# Fitting a nanobody to the ParE toxin

A site that mixes oily and charged side chains poses a double problem: a binder must cover the nonpolar surface without stranding polar groups away from water. On the ParE toxin of the type II toxin-antitoxin system parDE, from the Chryseobacterium group, such a site spans helices and an N-terminal strand.

Target sequence: MYTLEIKEEANLEIIDAYSYYESQQPGLGETFFEQLGLYFKRITENPKHFEIKNNYREAYIKKFPYLIIYRIEEDNVVVYSVFNTAQNPKKKPN

Starting nanobody: QVQLVESGGGMVQPGGSLRLSCAASGFNMDYFFMSWVRRAPGKGPEWVSTIYFNTGQTSYADSVKGRFTISRDNAKNTLYLQMNSLKPEDTALYYCARTFRVKPLDPNAHWGQGTQVTVSS

Structure prediction before any mutation:
């Protein structure tokens, strides 16, 4: 079983996403958090399920325009970004 | 609406035990890290313990290892902290928190109102 590590930049992106969705509709940020938590659980239980792309693995969150960008590092699943897919793709980590 | 309600605090002599509870509503604990954080008089917040949402793996601050045990009951959506061998240094307001981090403090964490633990002769 893998341990989840969330990089500072990814955590800031999570905070920004929550704030954005709450500003659009009360409770929507909580819905985003629930989906994010579900995907974090999936990638720690089966981290190789999602394909490698540009040295990272990407898990797309179905109900929100976000990718979880992560790597498997020893016994850790390391989340480098929770990336808004409506942003410029050149801002993704390499 | 997300709510966290801590209970079980009180006064106890050094060497005593207490069990704290945190009842959660408005979200499913199974998808979050859940933490205990404490604030001693005149000090900033200090991380105490975290339980992982996926494995139930636990992590503790060095100052409480071997004395404190974090646990949760997902069916009751309730978090616990069993505190044994209490010391005066454990005197603090104890908060339950929902986070996406094991540690340190998450500025976007949801917090309860806290429950007071006082350890003195």
């Amino acid at each position: 079983m893998y341990t989840l590590e969330i990089k500072e930049e990814a955590n800031l992106e999570i905070i920004d996403a929550y704030s954005y969705y709450e500003s659009q509709q009360p409770g929507l940020g909580e819905t985003f958090f629930e989906q994010l938590g579900l995907y974090f659980k999936r990638i720690t239980e089966n981290p190789k399920h999602f394909e490698i792309k540009n040295n990272y693995r990407e898990a797309y969150i179905k109900k929100f325009p976000y990718l979880i960008i992560y790597r498997i590092e020893e016994d850790n699943v390391v989340v480098y970004s929770v990336f808004n897919t409506a942003q410029n793709p050149k801002k993704k980590p390499n | 609406q997300v709510q966290l309600v801590e209970s079980g605090g009180g006064m106890v002599q050094p060497g005593g035990s207490l069990r704290l509870s945190c009842a959660a509503s408005g979200f499913n604990m199974d998808y979050f890290f859940m933490s205990w954080v404490r604030r001693a008089p005149g000090k900033g917040p200090e991380w105490v313990s975290t339980i992982y949402f996926n494995t139930g793996q636990t992590s503790y601050a060095d100052s409480v290892k071997g004395r404190f045990t974090i646990s949760r009951d997902n069916a009751k959506n309730t978090l616990y902290l069993q505190m044994n061998s209490l010391k005066p240094e454990d005197t603090a307001l104890y908060y339950c928190a929902r986070t996406f981090r094991v540690k340190p403090l998450d500025p976007n964490a949801h917090w309860g109102q806290g429950t007071q633990v006082t350890v003195s002769s």

All structures and outcomes here were computed, and none was checked by experiment. Numbering is sequential along each chain rather than by antibody convention. Substitutions were made in the binder, always on the best design so far, called the parent.

## Trial 1: Gln57Ser, Phe100Gln and Asp106Ser

Phe100, in the binder's CDR3 loop, lay against target Ile14, Phe33, Leu36 and Phe40, while Gln57 (CDR2) and Asp106 (CDR3) grazed target Thr3 and Asn11, respectively. The variant was predicted to bind more weakly than the parent and was dropped. No reliable pose emerged, but polar glutamine probably suited that oily patch poorly.

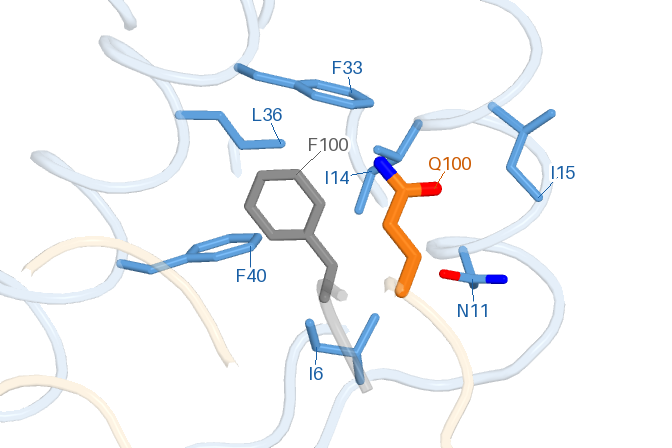
Phe100Gln laid onto the parent's pose, with the old side chain gray, the new one orange and target residues, including Ile14 and Phe40, blue. Each close-up shows one of several predicted models, with close polar atoms joined by dashes; some don't hold up in repeat predictions, and the text doesn't count them.

## Trial 2: Phe33His, Gln57Lys and Phe100Trp

The binder's Phe33 (CDR1) rested on target Leu4, Gln57 brushed target Thr3, and Phe100 occupied the oily patch. The substitutions tightened the predicted hold, and this variant became the parent. Trp100 additionally reached target Ile6, whereas His33 and Lys57 made only marginal contact. Binder Arg101 lost its salt bridge to target Glu8 but gained a hydrogen bond to the target backbone. The larger indole plausibly filled the patch better, although its contribution was not isolated.

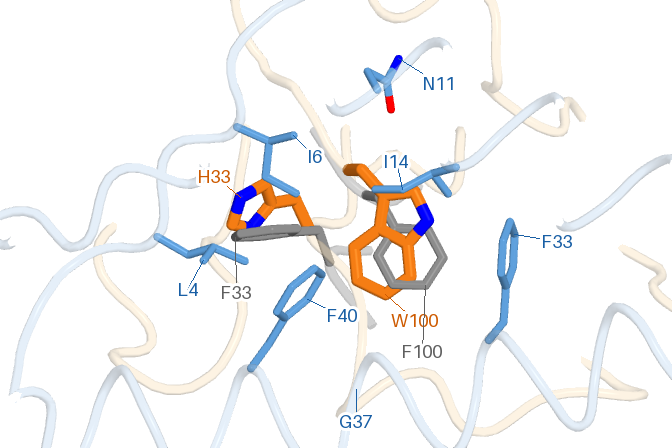
Phe100Trp and Phe33His near target Leu4, Ile6 and Phe40.

## Trial 3: Phe53Leu, Arg98Tyr and Asp106Asn

Phe53 (CDR2) contacted target Leu4, Phe40 and Lys41. In CDR3, Arg98 formed a salt bridge with target Glu30, and Asp106 hydrogen-bonded to target Asn11. Predicted binding worsened, so the parent stayed. Leu53 and Tyr98 scarcely reached the target, and Asn106 lost steady contact. A new salt bridge from binder Asp30 to target Lys41 apparently could not compensate.

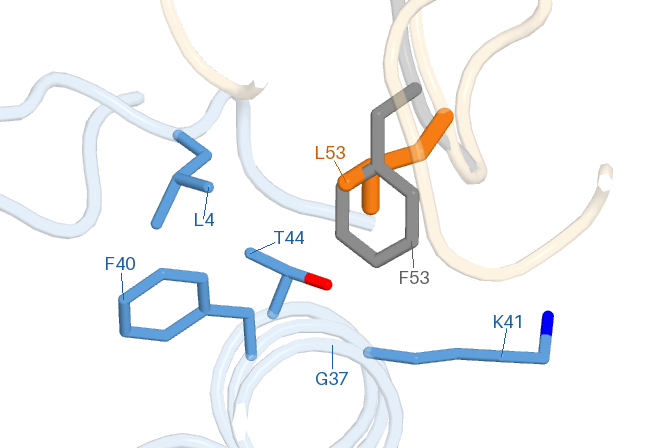
Phe53Leu near target Leu4, Phe40 and Lys41.

## Trial 4: Trp100Phe and Asn108Tyr

Trp100 covered the oily patch, and Asn108 (CDR3) touched target Ile15. The pair greatly hindered modelled binding and was discarded. Both new residues kept the same partners, so their contacts do not explain the drop, although binder Asn54 rearranged its interactions.

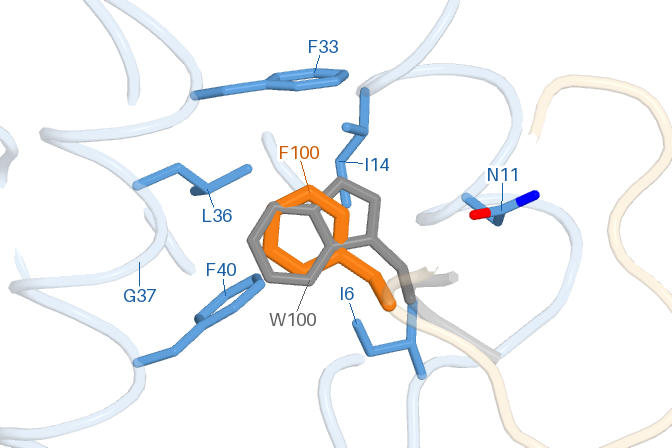
Trp100Phe among target Ile6, Ile14 and Phe33.

## Trial 5: Asn54Val and Trp100Ile

Asn54 (CDR2) touched target Met1 and hydrogen-bonded to target Lys41 and Thr44, while Trp100 spanned the patch. The variant was predicted to bind far more weakly and was rejected. It could not be placed reliably. Valine's side chain cannot hydrogen-bond, and isoleucine covers less surface than tryptophan; either may have mattered.

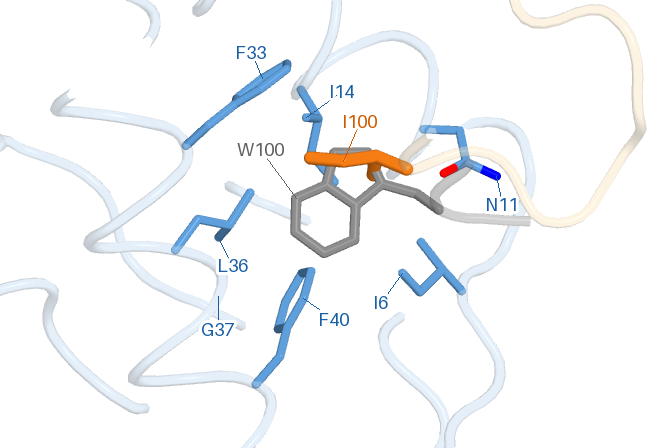
Trp100Ile among target Ile14, Leu36 and Phe40.

## Trial 6: Arg101Trp

Arg101 (CDR3) hydrogen-bonded to the backbone of target Ile6 and lay along target Lys7, Glu8 and Asn11. Tryptophan loosened the predicted hold, so arginine stayed. The backbone bond vanished, and neighbouring Trp100 lost target Ile14 and Phe33, suggesting that a second bulky ring disturbed the first.

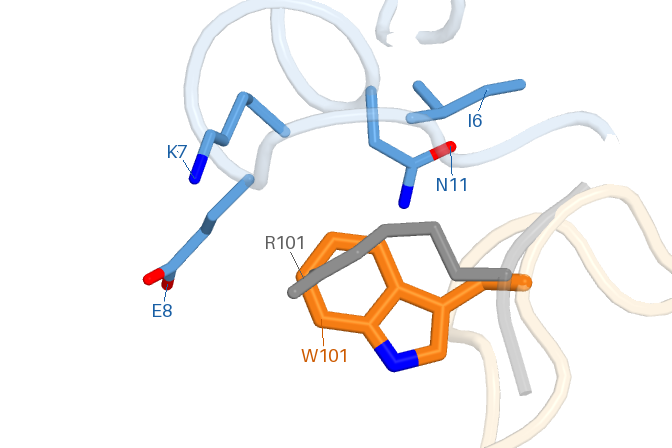
Arg101Trp beside target Ile6, Lys7, Glu8 and Asn11.

## Trial 7: Asn54Phe and Trp100Glu

Asn54 supplied hydrogen bonds, and Trp100 supplied nonpolar packing. Computed binding worsened sharply, and the parent stood. No trustworthy pose resulted, but burying a carboxylate among oily side chains would probably be costly, as might losing the asparagine's amide.

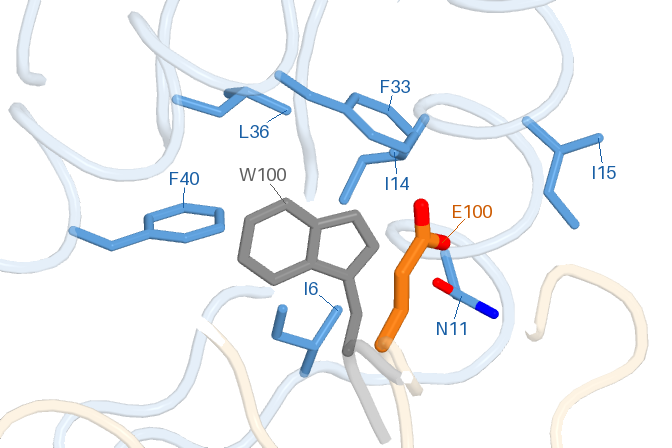
Trp100Glu laid onto the parent's pose near target Ile14, Phe33 and Phe40.

## Trial 8: Phe53Tyr

Phe53 sat against target Leu4, Phe40 and Lys41. Adding a single hydroxyl severely hindered predicted binding, and phenylalanine was retained. The variant had no dependable pose; perhaps the hydroxyl found neither room nor a hydrogen-bonding partner.

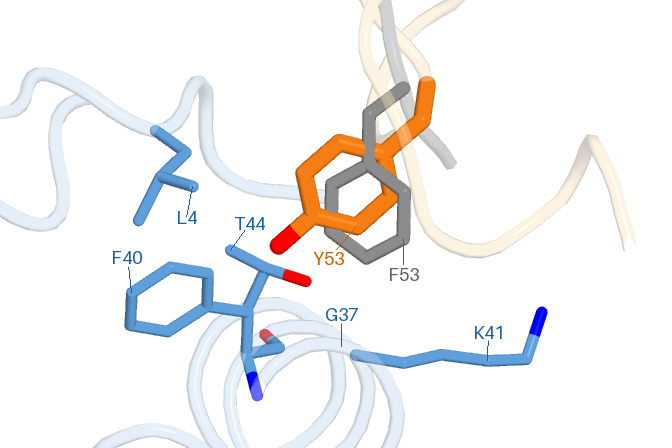
Phe53Tyr near target Leu4, Phe40 and Lys41.

## Trial 9: Asn54Ser and Trp100Tyr

Asn54 bonded to target Lys41 and Thr44, and Trp100 lay in the patch. Expected binding was much weaker than the parent's, and neither substitution was kept. The pose was uncertain, but serine may have been too short, or tyrosine too polar at its tip.

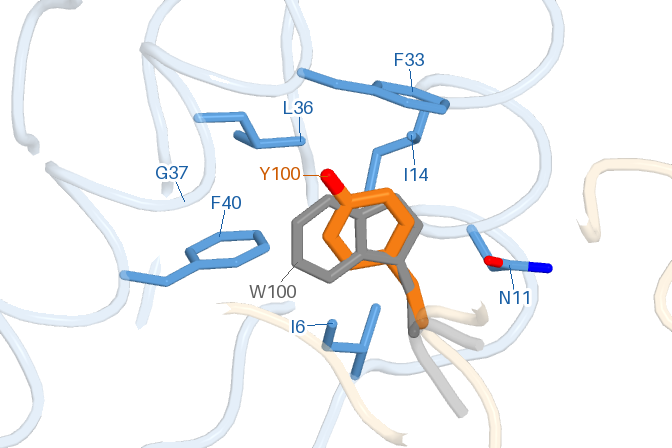
Trp100Tyr among target Ile6, Phe33 and Phe40.

## Trial 10: Asn54Asp and Trp100Phe

Asn54 met target Met1, Lys41 and Thr44, while the partners of Trp100 included target Ile14. The pair loosened the modelled hold and was set aside. Asp54 merely touched target Thr44, and Phe100 gained target Gly37 but lost Ile14. Lost hydrogen bonds and a smaller ring could both have contributed.

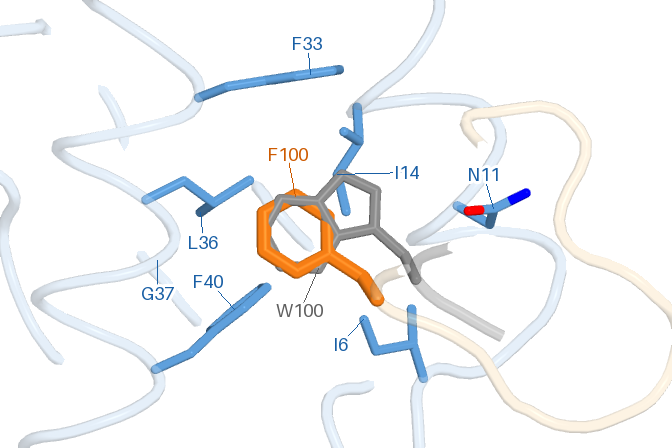
Trp100Phe near target Ile14, Gly37 and Phe40.

## Trial 11: Asn28Thr and Asp106Thr

Asn28 (CDR1) had no lasting target contact, whereas Asp106 hydrogen-bonded to target Asn11. Predicted binding improved, and both substitutions entered the parent. Neither threonine steadily touched the target, but binder Tyr31 reached target Lys41 and Trp100 reached target Leu4, while Asn54 lost its bond to target Lys41. The benefit was probably indirect, through loop positioning.

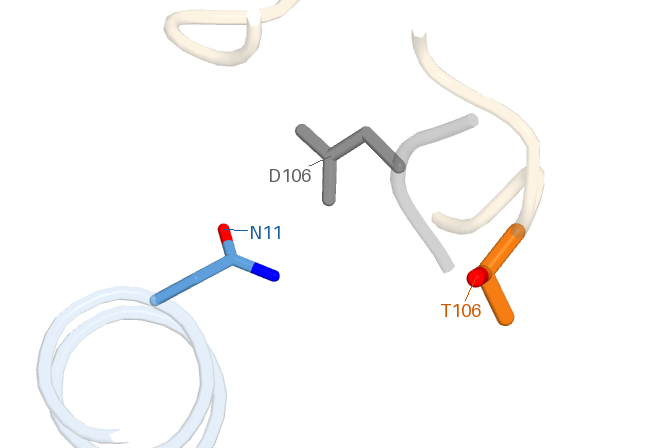
Asp106Thr beside target Asn11.

## Trial 12: Trp100Thr

Trp100 now contacted target Leu4, Ile6, Ile14, Phe33, Leu36 and Phe40. Threonine greatly hindered computed binding and was rejected. No credible pose remained. This trial isolated position 100 and suggested that a small, polar side chain cannot cover so broad a hydrophobic surface.

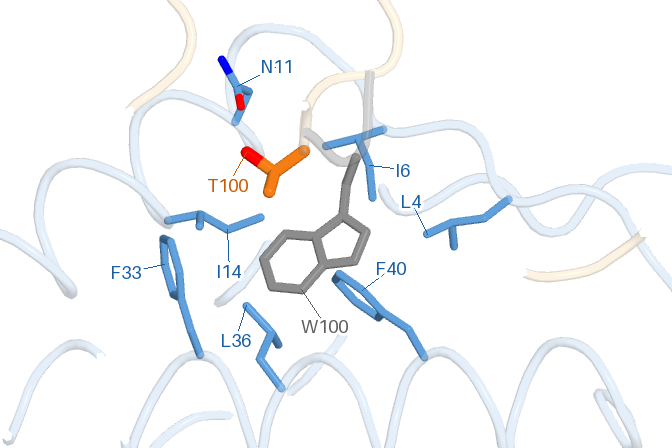
Trp100Thr laid onto the parent's pose near target Leu4, Ile6 and Phe40.

## Trial 13: Arg101Val

In this parent, Arg101 leaned on target Asn11. The valine variant was predicted to bind more weakly and was dropped. Val101 touched both Ile6 and Asn11 of the target, so the contacts offer no clear explanation.

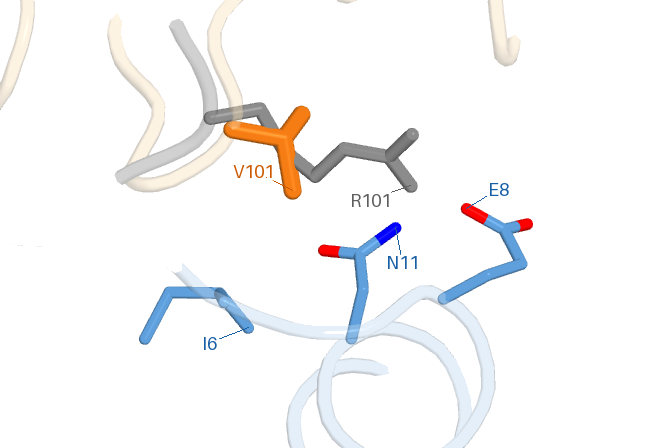
Arg101Val beside target Ile6, Glu8 and Asn11.

## Trial 14: Asn54Gly, Thr55Ala and Lys57Asn

In CDR2, Asn54 and Thr55 touched target Met1, and Asn54 and Lys57 hydrogen-bonded to target Thr44 and Thr3, respectively. The substitutions left the predicted hold far looser and were discarded. Both bonds disappeared, and Trp100 lost target Leu4 and Ile6, although Ala55 still met target Met1. Trimming CDR2 may therefore have unsettled CDR3 as well.

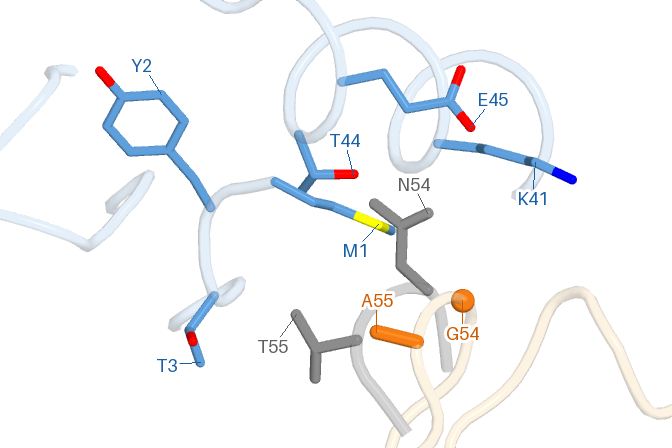
Asn54Gly and Thr55Ala near target Met1, Thr3 and Thr44.

## Trial 15: His33Glu and Asn54Glu

His33 grazed target Leu4, and Asn54 engaged target Met1 and Thr44. Modelled binding worsened greatly, leaving the parent in place. Without a reliable pose the cause is uncertain, but the acidic target may have repelled the added carboxylates.

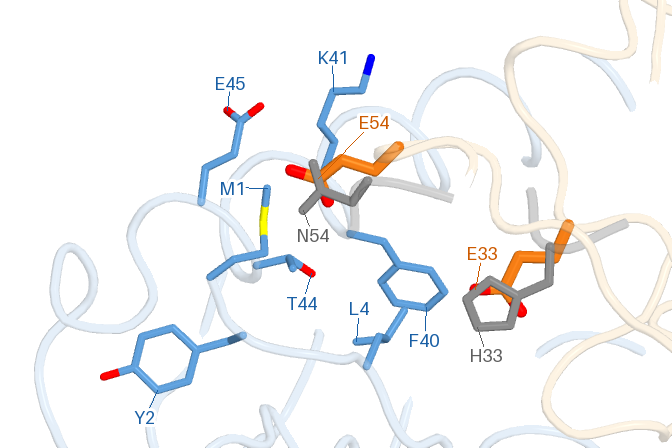
His33Glu and Asn54Glu near target Leu4, Thr44 and Glu45.

## Trial 16: Thr55Gly, Trp100Phe and Asn108Phe

Thr55 touched target Met1, Trp100 filled the patch, and Asn108 skimmed target Asn11 and Ile15. The combination strongly hindered predicted binding and was not kept. The binder shifted: Phe108 met target Ile15, Tyr18 and Phe33, but Gly55 lost contact, Phe100 covered only part of the patch, and Phe53 left target Leu4 and Phe40. Packing at the edge apparently could not replace packing at the centre.

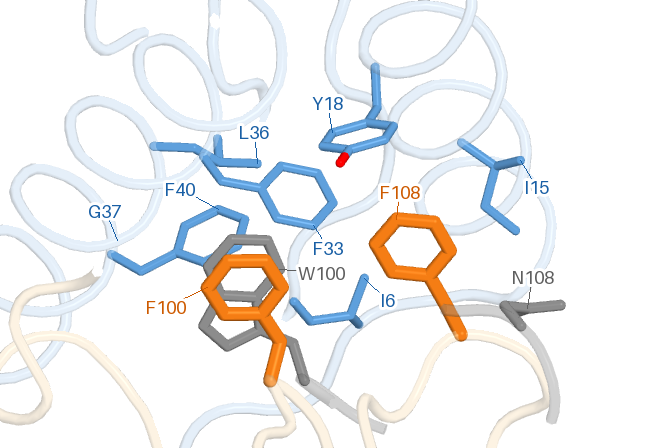
Trp100Phe and Asn108Phe near target Ile15, Tyr18 and Phe40.

## Trial 17: Met29Phe

Met29 (CDR1) made no persistent contact with the target. The variant was predicted to bind more tightly and became the parent. Phe29 also stayed off the target, yet binder Thr28 and Tyr31 engaged target Glu34, and binder Tyr52 hydrogen-bonded to target Glu5, while Thr55 left target Met1. The ring may have braced CDR1 from within.

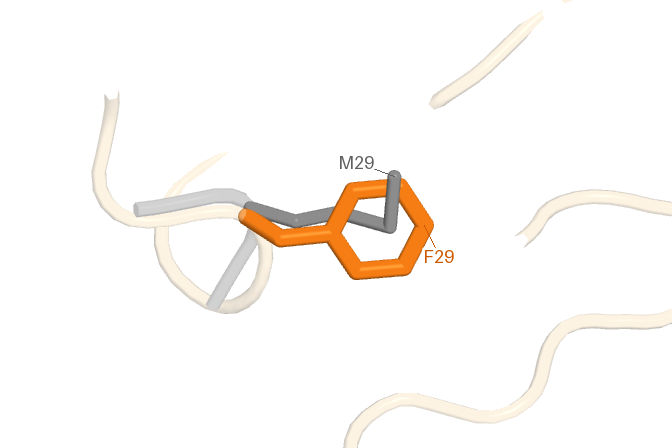
Met29Phe, with no target residue close enough to be drawn.

## The resulting design

The best design carried Asn28Thr, Met29Phe, Phe33His, Gln57Lys, Phe100Trp and Asp106Thr. Its interface was confidently modelled, and its predicted binding was far better than that of the starting nanobody.

Final sequence: QVQLVESGGGMVQPGGSLRLSCAASGFTFDYFHMSWVRRAPGKGPEWVSTIYFNTGKTSYADSVKGRFTISRDNAKNTLYLQMNSLKPEDTALYYCARTWRVKPLTPNAHWGQGTQVTVSS

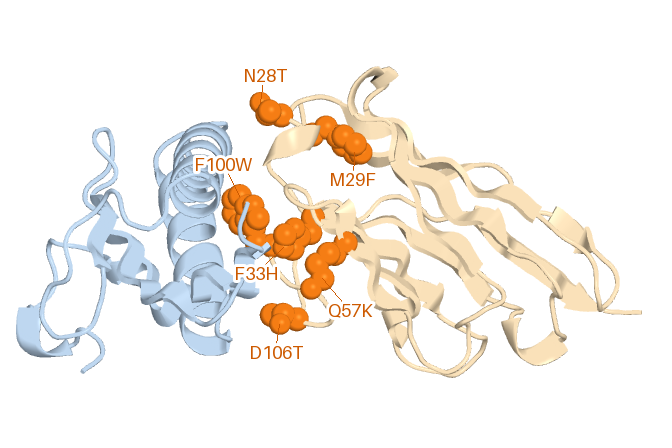
The final complex, with the target pale blue, the binder pale orange and side chains that differ from the start as orange spheres.

## What this target wants from a binder

The predictions favour an aromatic centre: tryptophan at binder position 100, spanning the oily patch from strand to helices, and phenylalanine at 53, against target Leu4 and Phe40. Around it they favour polar side chains, with Arg101 near target Glu8, Arg98 paired with target Glu30, and Asn54 by the target's N-terminus, although positions 98 and 54 were never varied alone. Away from direct contact, they favour phenylalanine at binder position 29.

The predictions argue against smaller or more polar residues at binder position 100, a hydroxyl on the ring at 53, tryptophan or valine at 101, and shortening several CDR2 side chains at once.